Reshaping a nanobody against a C-methyltransferase domain

The starting design is a nanobody set against a mostly loop surface of a C-methyltransferase domain-containing protein from the Cyanobacteriota/Melainabacteria group. All structures and outcomes here are computer predictions, not measurements, and real binding may differ.

Target: MIKGIKMQYFEEFLKKINFEKQLKKMAKVYKNKKILIYGAGSFYEVLHSNYDLSCLNIIGISDKNKTAGNVQTLYGYPAIKPGDIKKINPDVILVGLPDPIYLIEALKIDYSGIKIAPLVNKDRIEFLREILKI

Starting nanobody: QVQLVESGGGLVQAGGSLRLSCAASGFTISNRFIHWYRQAPGKEREWVAAINGRIGYTHYADSVKGRFTISRDNAKNTVYLQMNSLKPEDTAVYYCNVYGTRRLSSRSKYWGQGTQVTVSS

This is the structural model for those sequences.
């Protein structure tokens, strides 16, 4: 019932934060970096449907639920089981959730040595803070 | 208009090799993952391998890892599948595939017509 309203909310949120501008800056920041997307739920679906992510060097997509079992591709990317992420060894994991903070902290534990960051930042200050992290 | 054309199939004895080509038009492969799939008679289409056209990053199904190599030539807008140590179980029609671009059509898949590979024992 709420699926259509939820998708519209996500679309409006992404416009409000000017995700298109963030995406262009991310393409520069992550130039030549291998990117894994983590989180392939309804928020990512809206993002993928409304924005052209081909400017990012995405090497695969992972989700603890959607990339289990016999799923080999998702959204046109290779589907990567969470257990295979270390073998894939991406330069950065971008988390495709609207509120990713708890998942980011969990992923930092599981994948120490790999940069973990949000795919979408809520505002310009949060975005600048993420790209300046050392 | 997105189009994919596979070629290079044929009849080969077990242990032999073939090289398949997937010529793309209507889009540049440098912006996409390009996939190879195969379908044996009476079976569902099976994913085989993928390459990121931008950076050349590759993925393989376990059943072909170490025997098949996917590659691309962005100048020719073409993807290749080098198949070595072929087995009768590799007999199938091989298809290349790309996802469409944007908006509501982002889930569209584009397929070639396929090329037959037959591996005799």
């Amino acid at each position: 019932m709420i699926k259509g309203i939820k998708m519209q909310y996500f679309e409006e949120f992404l416009k409000k934060i000017n995700f298109e501008k963030q995406l262009k800056k991310m393409a520069k920041v992550y130039k030549n970096k291998k990117i894994l997307i983590y989180g392939a739920g309804s928020f990512y679906e809206v993002l993928h449907s409304n924005y052209d992510l081909s400017c990012l060097n995405i090497i695969g997509i992972s989700d603890k639920n959607k990339t289990a079992g016999n799923v080999q591709t998702l959204y046109g990317y290779p589907a990567i089981k969470p257990g295979d992420i270390k073998k894939i060894n991406p330069d950065v994991i971008l988390v495709g959730l609207p509120d990713p903070i708890y998942l980011i902290e969990a992923l930092k534990i599981d994948y120490s040595g790999i940069k973990i960051a949000p795919l979408v930042n809520k505002d310009r200050i949060e975005f600048l803070r993420e790209i300046l992290k050392i | 208009q997105v189009q994919l054309v596979e070629s290079g199939g044929g009849l080969v004895q077990a242990g032999g090799s073939l090289r398949l080509s997937c010529a793309a038009s209507g889009f540049t492969i440098s912006n996409r993952f390009i996939h190879w799939y195969r379908q044996a008679p009476g079976k569902e289409r099976e994913w085989v391998a993928a390459i990121n056209g931008r950076i050349g990053y590759t993925h393989y199904a376990d059943s072909v890892k170490g025997r098949f190599t996917i590659s691309r030539d962005n100048a020719k807008n073409t993807v290749y599948l080098q198949m070595n140590s072929l087995k009768p179980e590799d007999t199938a029609v091989y298809y290349c595939n790309v996802y469409g671009t944007r908006r509501l059509s982002s889930r569209s898949k584009y397929w070639g017509q396929g090329t037959q590979v037959t591996v005799s024992s």

Numbering runs sequentially along each chain, not by an antibody scheme. The binder's CDR1 and CDR2 cover the target's S54 to I59 stretch and P78, framework residues Y37 and W47 meet target T73, and CDR3 reaches target E45, S49, N50 and G76. Each candidate adds swaps to the incumbent, the best design so far.

1. T101N+S106P alters CDR3, where T101 has no steady contact and S106 grazes target H48 and S49. True or false: predicted binding weakens? False, it strengthens, and both swaps stay. P106 rests on target S49, the backbones of P106 and G100 hydrogen-bond to target H48, and N101 only brushes the surface. Proline may stiffen the loop usefully, though either swap could be responsible.

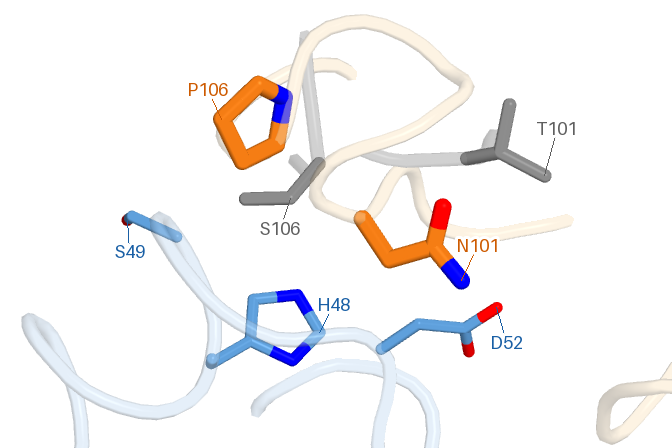
S106P and T101N near target H48, S49 and D52, with old side chains gray, new ones orange and target residues blue. Here and below, any dashes link polar atoms that lie close in one sampled model; some don't hold up in repeat predictions, and the text doesn't count them.

2. I55M+Y99K replaces a CDR2 isoleucine lying on target N57 and a CDR3 ring lying on target H48, Y75 and G76. Is the modelled result an upgrade or a downgrade? A large downgrade, with no reliable placement of the binder. Lysine probably makes a poor substitute for a flat ring, but methionine may share the blame.

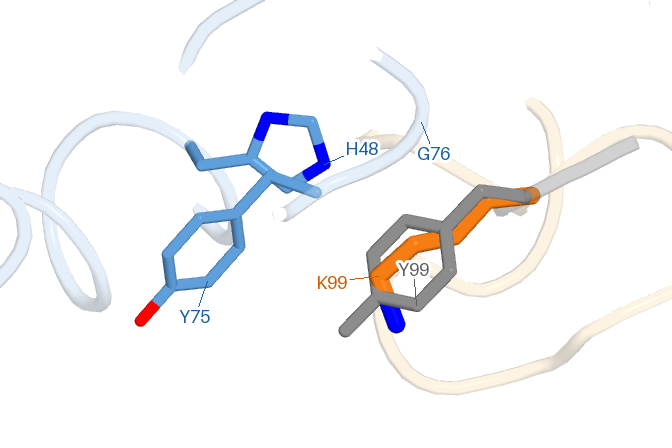
Y99K beside target H48, Y75 and G76.

3. In CDR2, H59 touches target P78 and hydrogen-bonds to the target's I59 backbone. In CDR3, R102 forms a salt bridge with target E20 and contacts target N50 and Y51. Does H59V+R102A cost any predicted binding? No, it gains, and becomes the incumbent. V59 still touches P78, while A102 keeps N50 and Y51 and bonds backbone to backbone with target H48. A small side chain may let the loop settle closer.

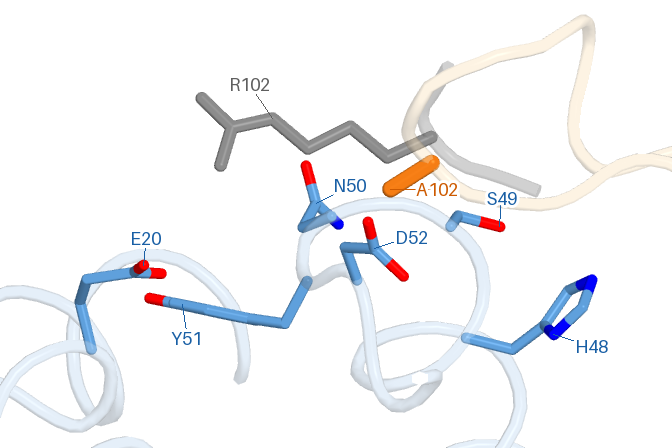
R102A among target E20, H48, S49, N50, Y51 and D52.

4. N31D+P106S changes a CDR1 asparagine resting on target S54 and the proline at target H48 and S49. Is computed binding stronger or weaker? Weaker, so the incumbent stands. D31 hardly reaches S54, and S106 keeps S49 but loses the H48 hydrogen bond. A looser loop, or new negative charge near target D52, could explain it.

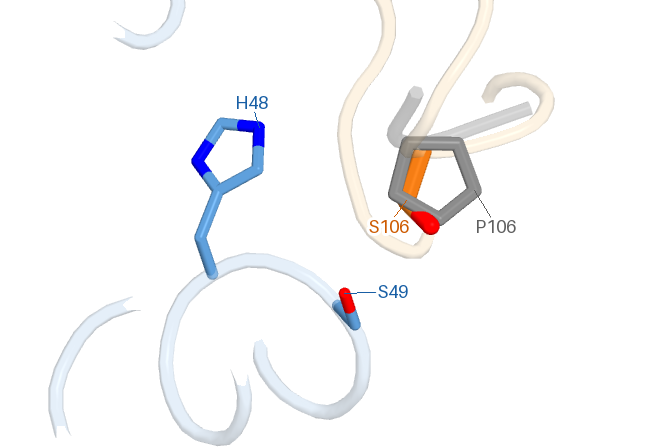
P106S beside target H48 and S49.

5. CDR1's F33 sits against target I59, Y77 and P78, and CDR2's Y57 against target K34 and I59. Would the binder be expected to bind better or worse after F33A+Y57L? Much worse, and no convincing pose emerges. Removing both rings probably leaves this largely hydrophobic patch poorly covered.

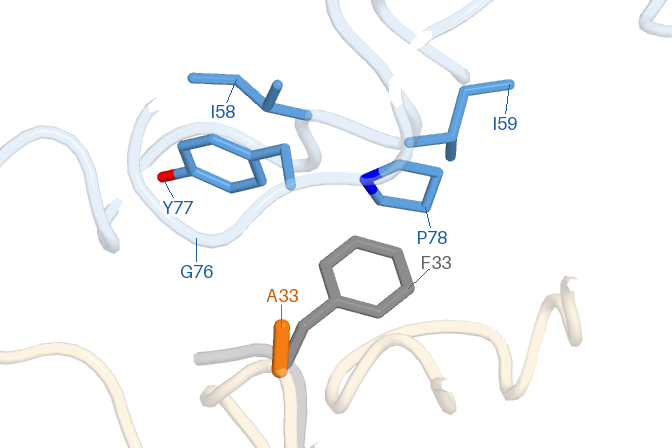
F33A near target I58, I59, G76, Y77 and P78.

6. N31G+F33Y removes the side chain on target S54 and adds a hydroxyl to the ring on target I59, Y77 and P78. True or false: modelled binding weakens? False; it barely shifts, and the incumbent stays. Y33 keeps Y77 and P78 and hydrogen-bonds to the target's I58 backbone, but G31 only skims S54, and binder Y57 leaves target K34. Gains and losses may cancel.

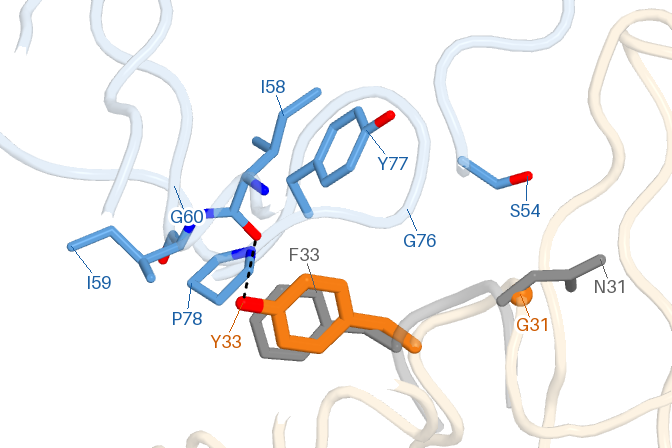
F33Y and N31G near target S54, I58, I59, Y77 and P78.

7. N31G+F33Y+R107G repeats that pair and also removes a CDR3 salt bridge to target E45. Is this a predicted upgrade or downgrade? An upgrade, and all three swaps carry forward. Y33 again bonds to target I58, and G107 has no steady contact. Binder R54 gains a hydrogen bond to target S54, while binder N52 and P106 lose theirs. Since the pair alone was neutral, R107G appears to make the difference, perhaps by letting CDR3 relax.

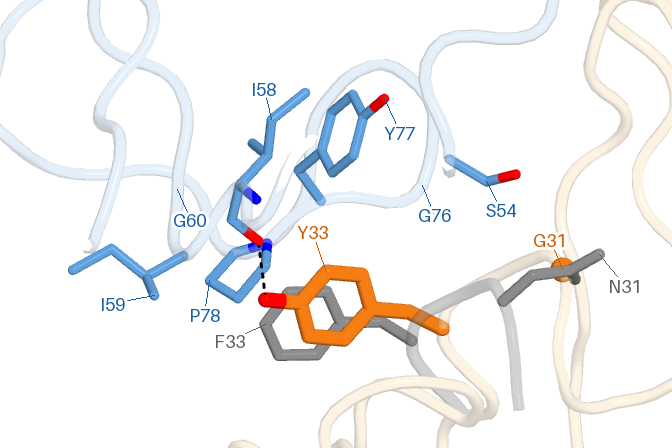
F33Y and N31G with target S54, I58, I59, Y77 and P78.

8. Y33F+A102P changes the ring bonded to the target's I58 backbone and the alanine bonded to the target's H48 backbone. Does it cost any computed binding? Yes, a great deal. F33 returns to target I59, Y77 and P78, while P102 shifts onto target S49, Y51 and D52. Binder residues 99, 100 and 102 lose contacts with H48. Proline cannot donate a backbone hydrogen bond and may distort this stretch.

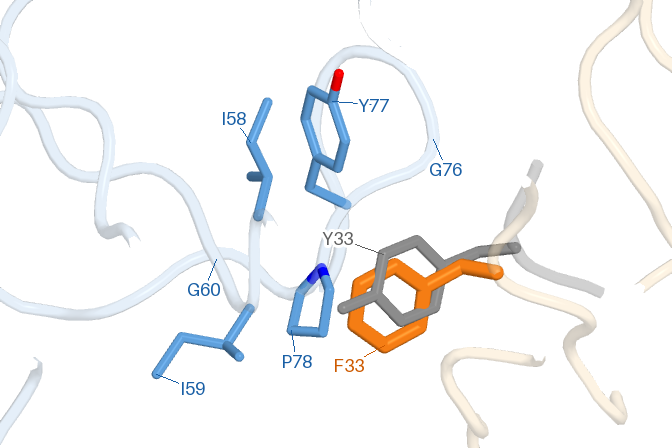
Y33F near target I58, I59, Y77 and P78.

9. G31 lightly touches target S54, and Y57 lies on target I59. Is predicted binding stronger or weaker with G31V+Y57L? Far weaker. V31 now presses on S54 and L57 still meets I59, so the contacts do not explain the drop.

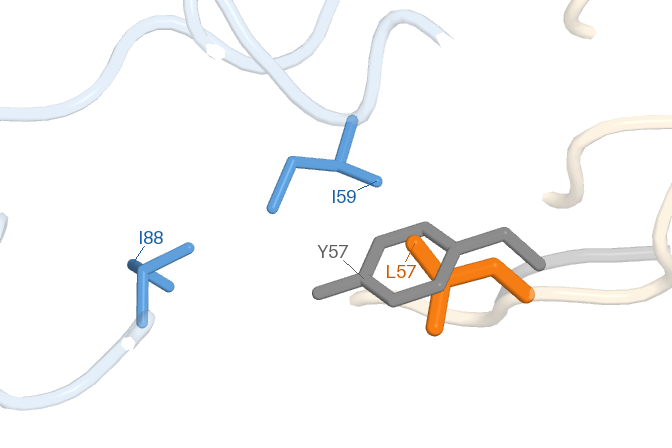
Y57L beside target I59 and I88.

10. Y33D+Y99G replaces the tyrosine at target I58, Y77 and P78 and the one at target H48, Y75 and G76. Should we expect better or worse binding? Far worse, with no dependable pose. Neither a short acid nor glycine offers a ring's broad surface, which likely undermines both patches.

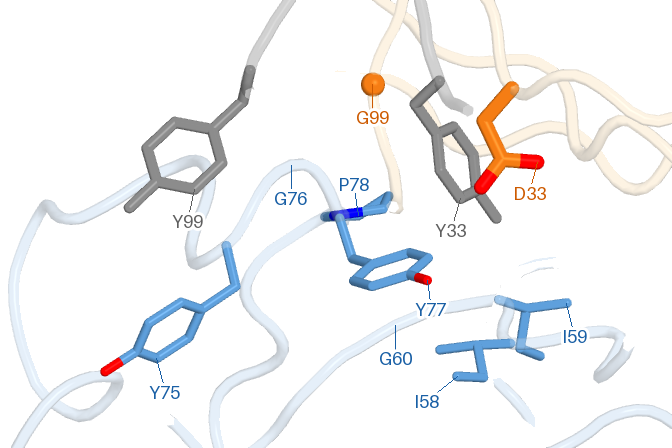
Y33D and Y99G near target I58, I59, Y75, G76, Y77 and P78.

11. R32Y+R103K changes a CDR1 arginine without a steady partner and a CDR3 arginine against target D52. True or false: the binder is predicted to weaken? False, it grows stronger, and this candidate takes over. Y32 also lacks a steady partner, and K103 keeps a positive charge beside D52. The contacts leave the gain unexplained.

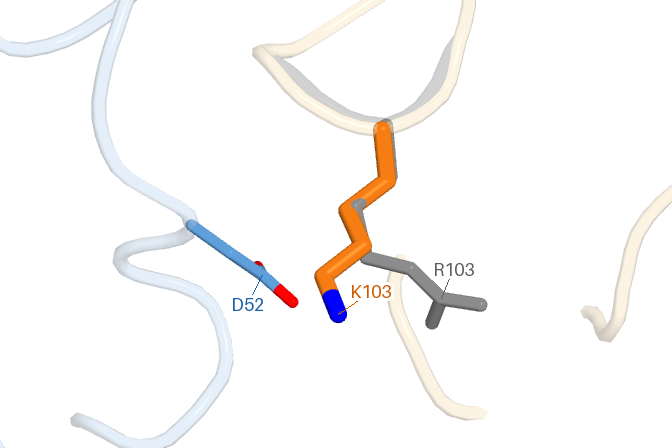
R103K beside target D52.

12. G31V+G100V replaces one glycine that skims target S54 and another whose backbone hydrogen-bonds to target H48. Is the computed result an upgrade or a downgrade? A steep downgrade, and the binder's position becomes uncertain. Branched valine may crowd the interface or forbid a bend that glycine allows, at either site.

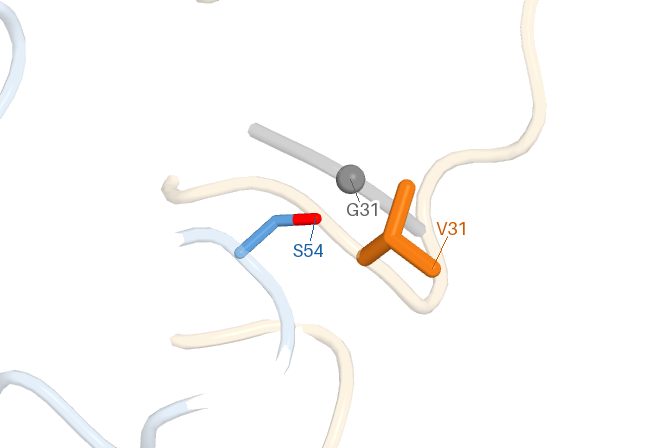
G31V beside target S54.

13. Y33F+N101T removes the hydroxyl from the ring bonded to target I58 and changes an asparagine brushing target H48 and D52. Does this cost any modelled binding? Yes, so neither swap stays. T101 makes the same light contacts, and F33 keeps its packing but loses the I58 bond. That loss may matter, although binder N52 picks up a bond to I58 and threonine could also contribute.

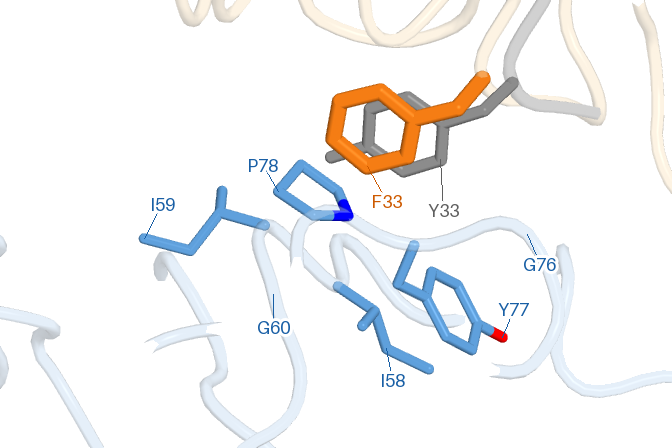
Y33F with target I58, I59, Y77 and P78.

14. Y99L+N101Q+P106T reworks CDR3, where Y99 covers target H48, Y75 and G76, N101 grazes target H48 and D52, and P106 rests on target S49. Is expected binding stronger or weaker? Much weaker. L99 scarcely reaches G76, Q101 touches only lightly, and T106 loses steady contact. Even framework Y37 loses its bond to target T73, suggesting that the whole binder shifts.

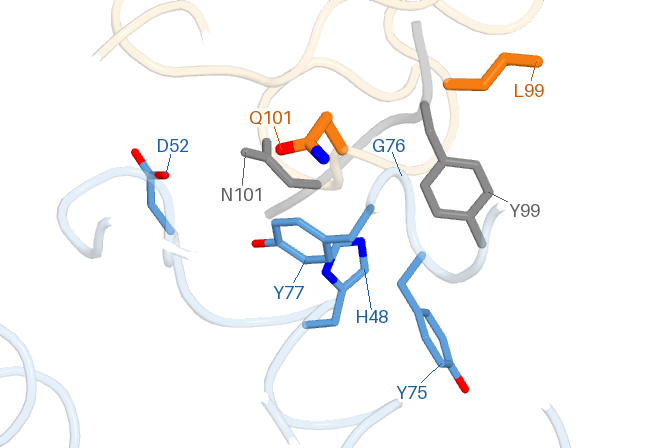
Y99L and N101Q near target H48, D52, Y75, G76 and Y77.

15. G31T+Y99Q puts polar side chains in place of the glycine near target S54 and the ring on target H48, Y75 and G76. Would predicted binding be better or worse? Worse. T31 still barely meets S54, while Q99 keeps Y75 and G76 and bonds to the G76 backbone, but leaves H48. The new bond may not make up for the missing ring.

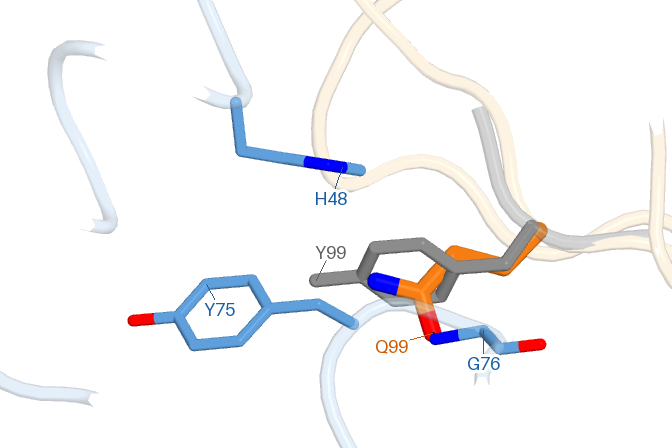
Y99Q beside target H48, Y75 and G76.

The best design is candidate 11, with a confidently modelled interface and far better predicted binding than the start. It carries N31G+R32Y+F33Y+H59V+T101N+R102A+R103K+S106P+R107G.

Final nanobody: QVQLVESGGGLVQAGGSLRLSCAASGFTISGYYIHWYRQAPGKEREWVAAINGRIGYTVYADSVKGRFTISRDNAKNTVYLQMNSLKPEDTAVYYCNVYGNAKLSPGSKYWGQGTQVTVSS

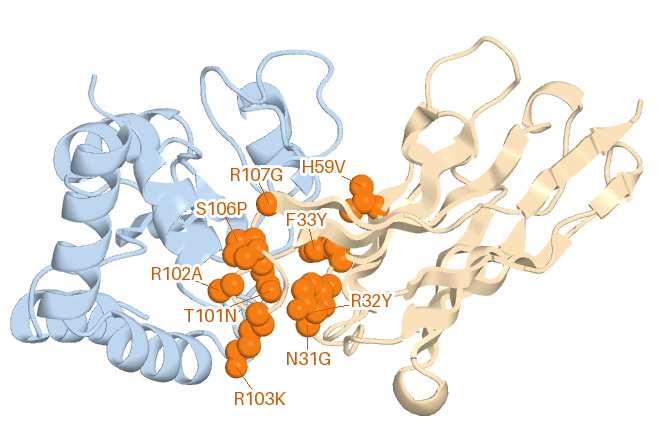
The final complex, with the target pale blue, the binder pale orange and side chains that differ from the start as orange spheres.

The predictions favor aromatic rings at binder 33, against target Y77 and P78, at 57, against target I59, and at 99, against target H48, Y75 and G76. Tyrosine at 33 also bonds to the target's I58 backbone. In CDR3 they favor small G100 and A102, whose backbones bond to target H48, proline at 106 on target S49, lysine at 103 beside target D52, and glycine at 107. Binder V59 gives target P78 a compact hydrophobic partner. Binder H35, Y37 and W47 around target T73, and R54 along target S54 to N57, also carry the interface but were never varied.

The predictions discourage removing those rings, placing valine at 31 or 100, or putting proline at 102, though each was tried only alongside other swaps. On this target, they seem to reward ring packing and backbone hydrogen bonds more than salt bridges to its E20 or E45.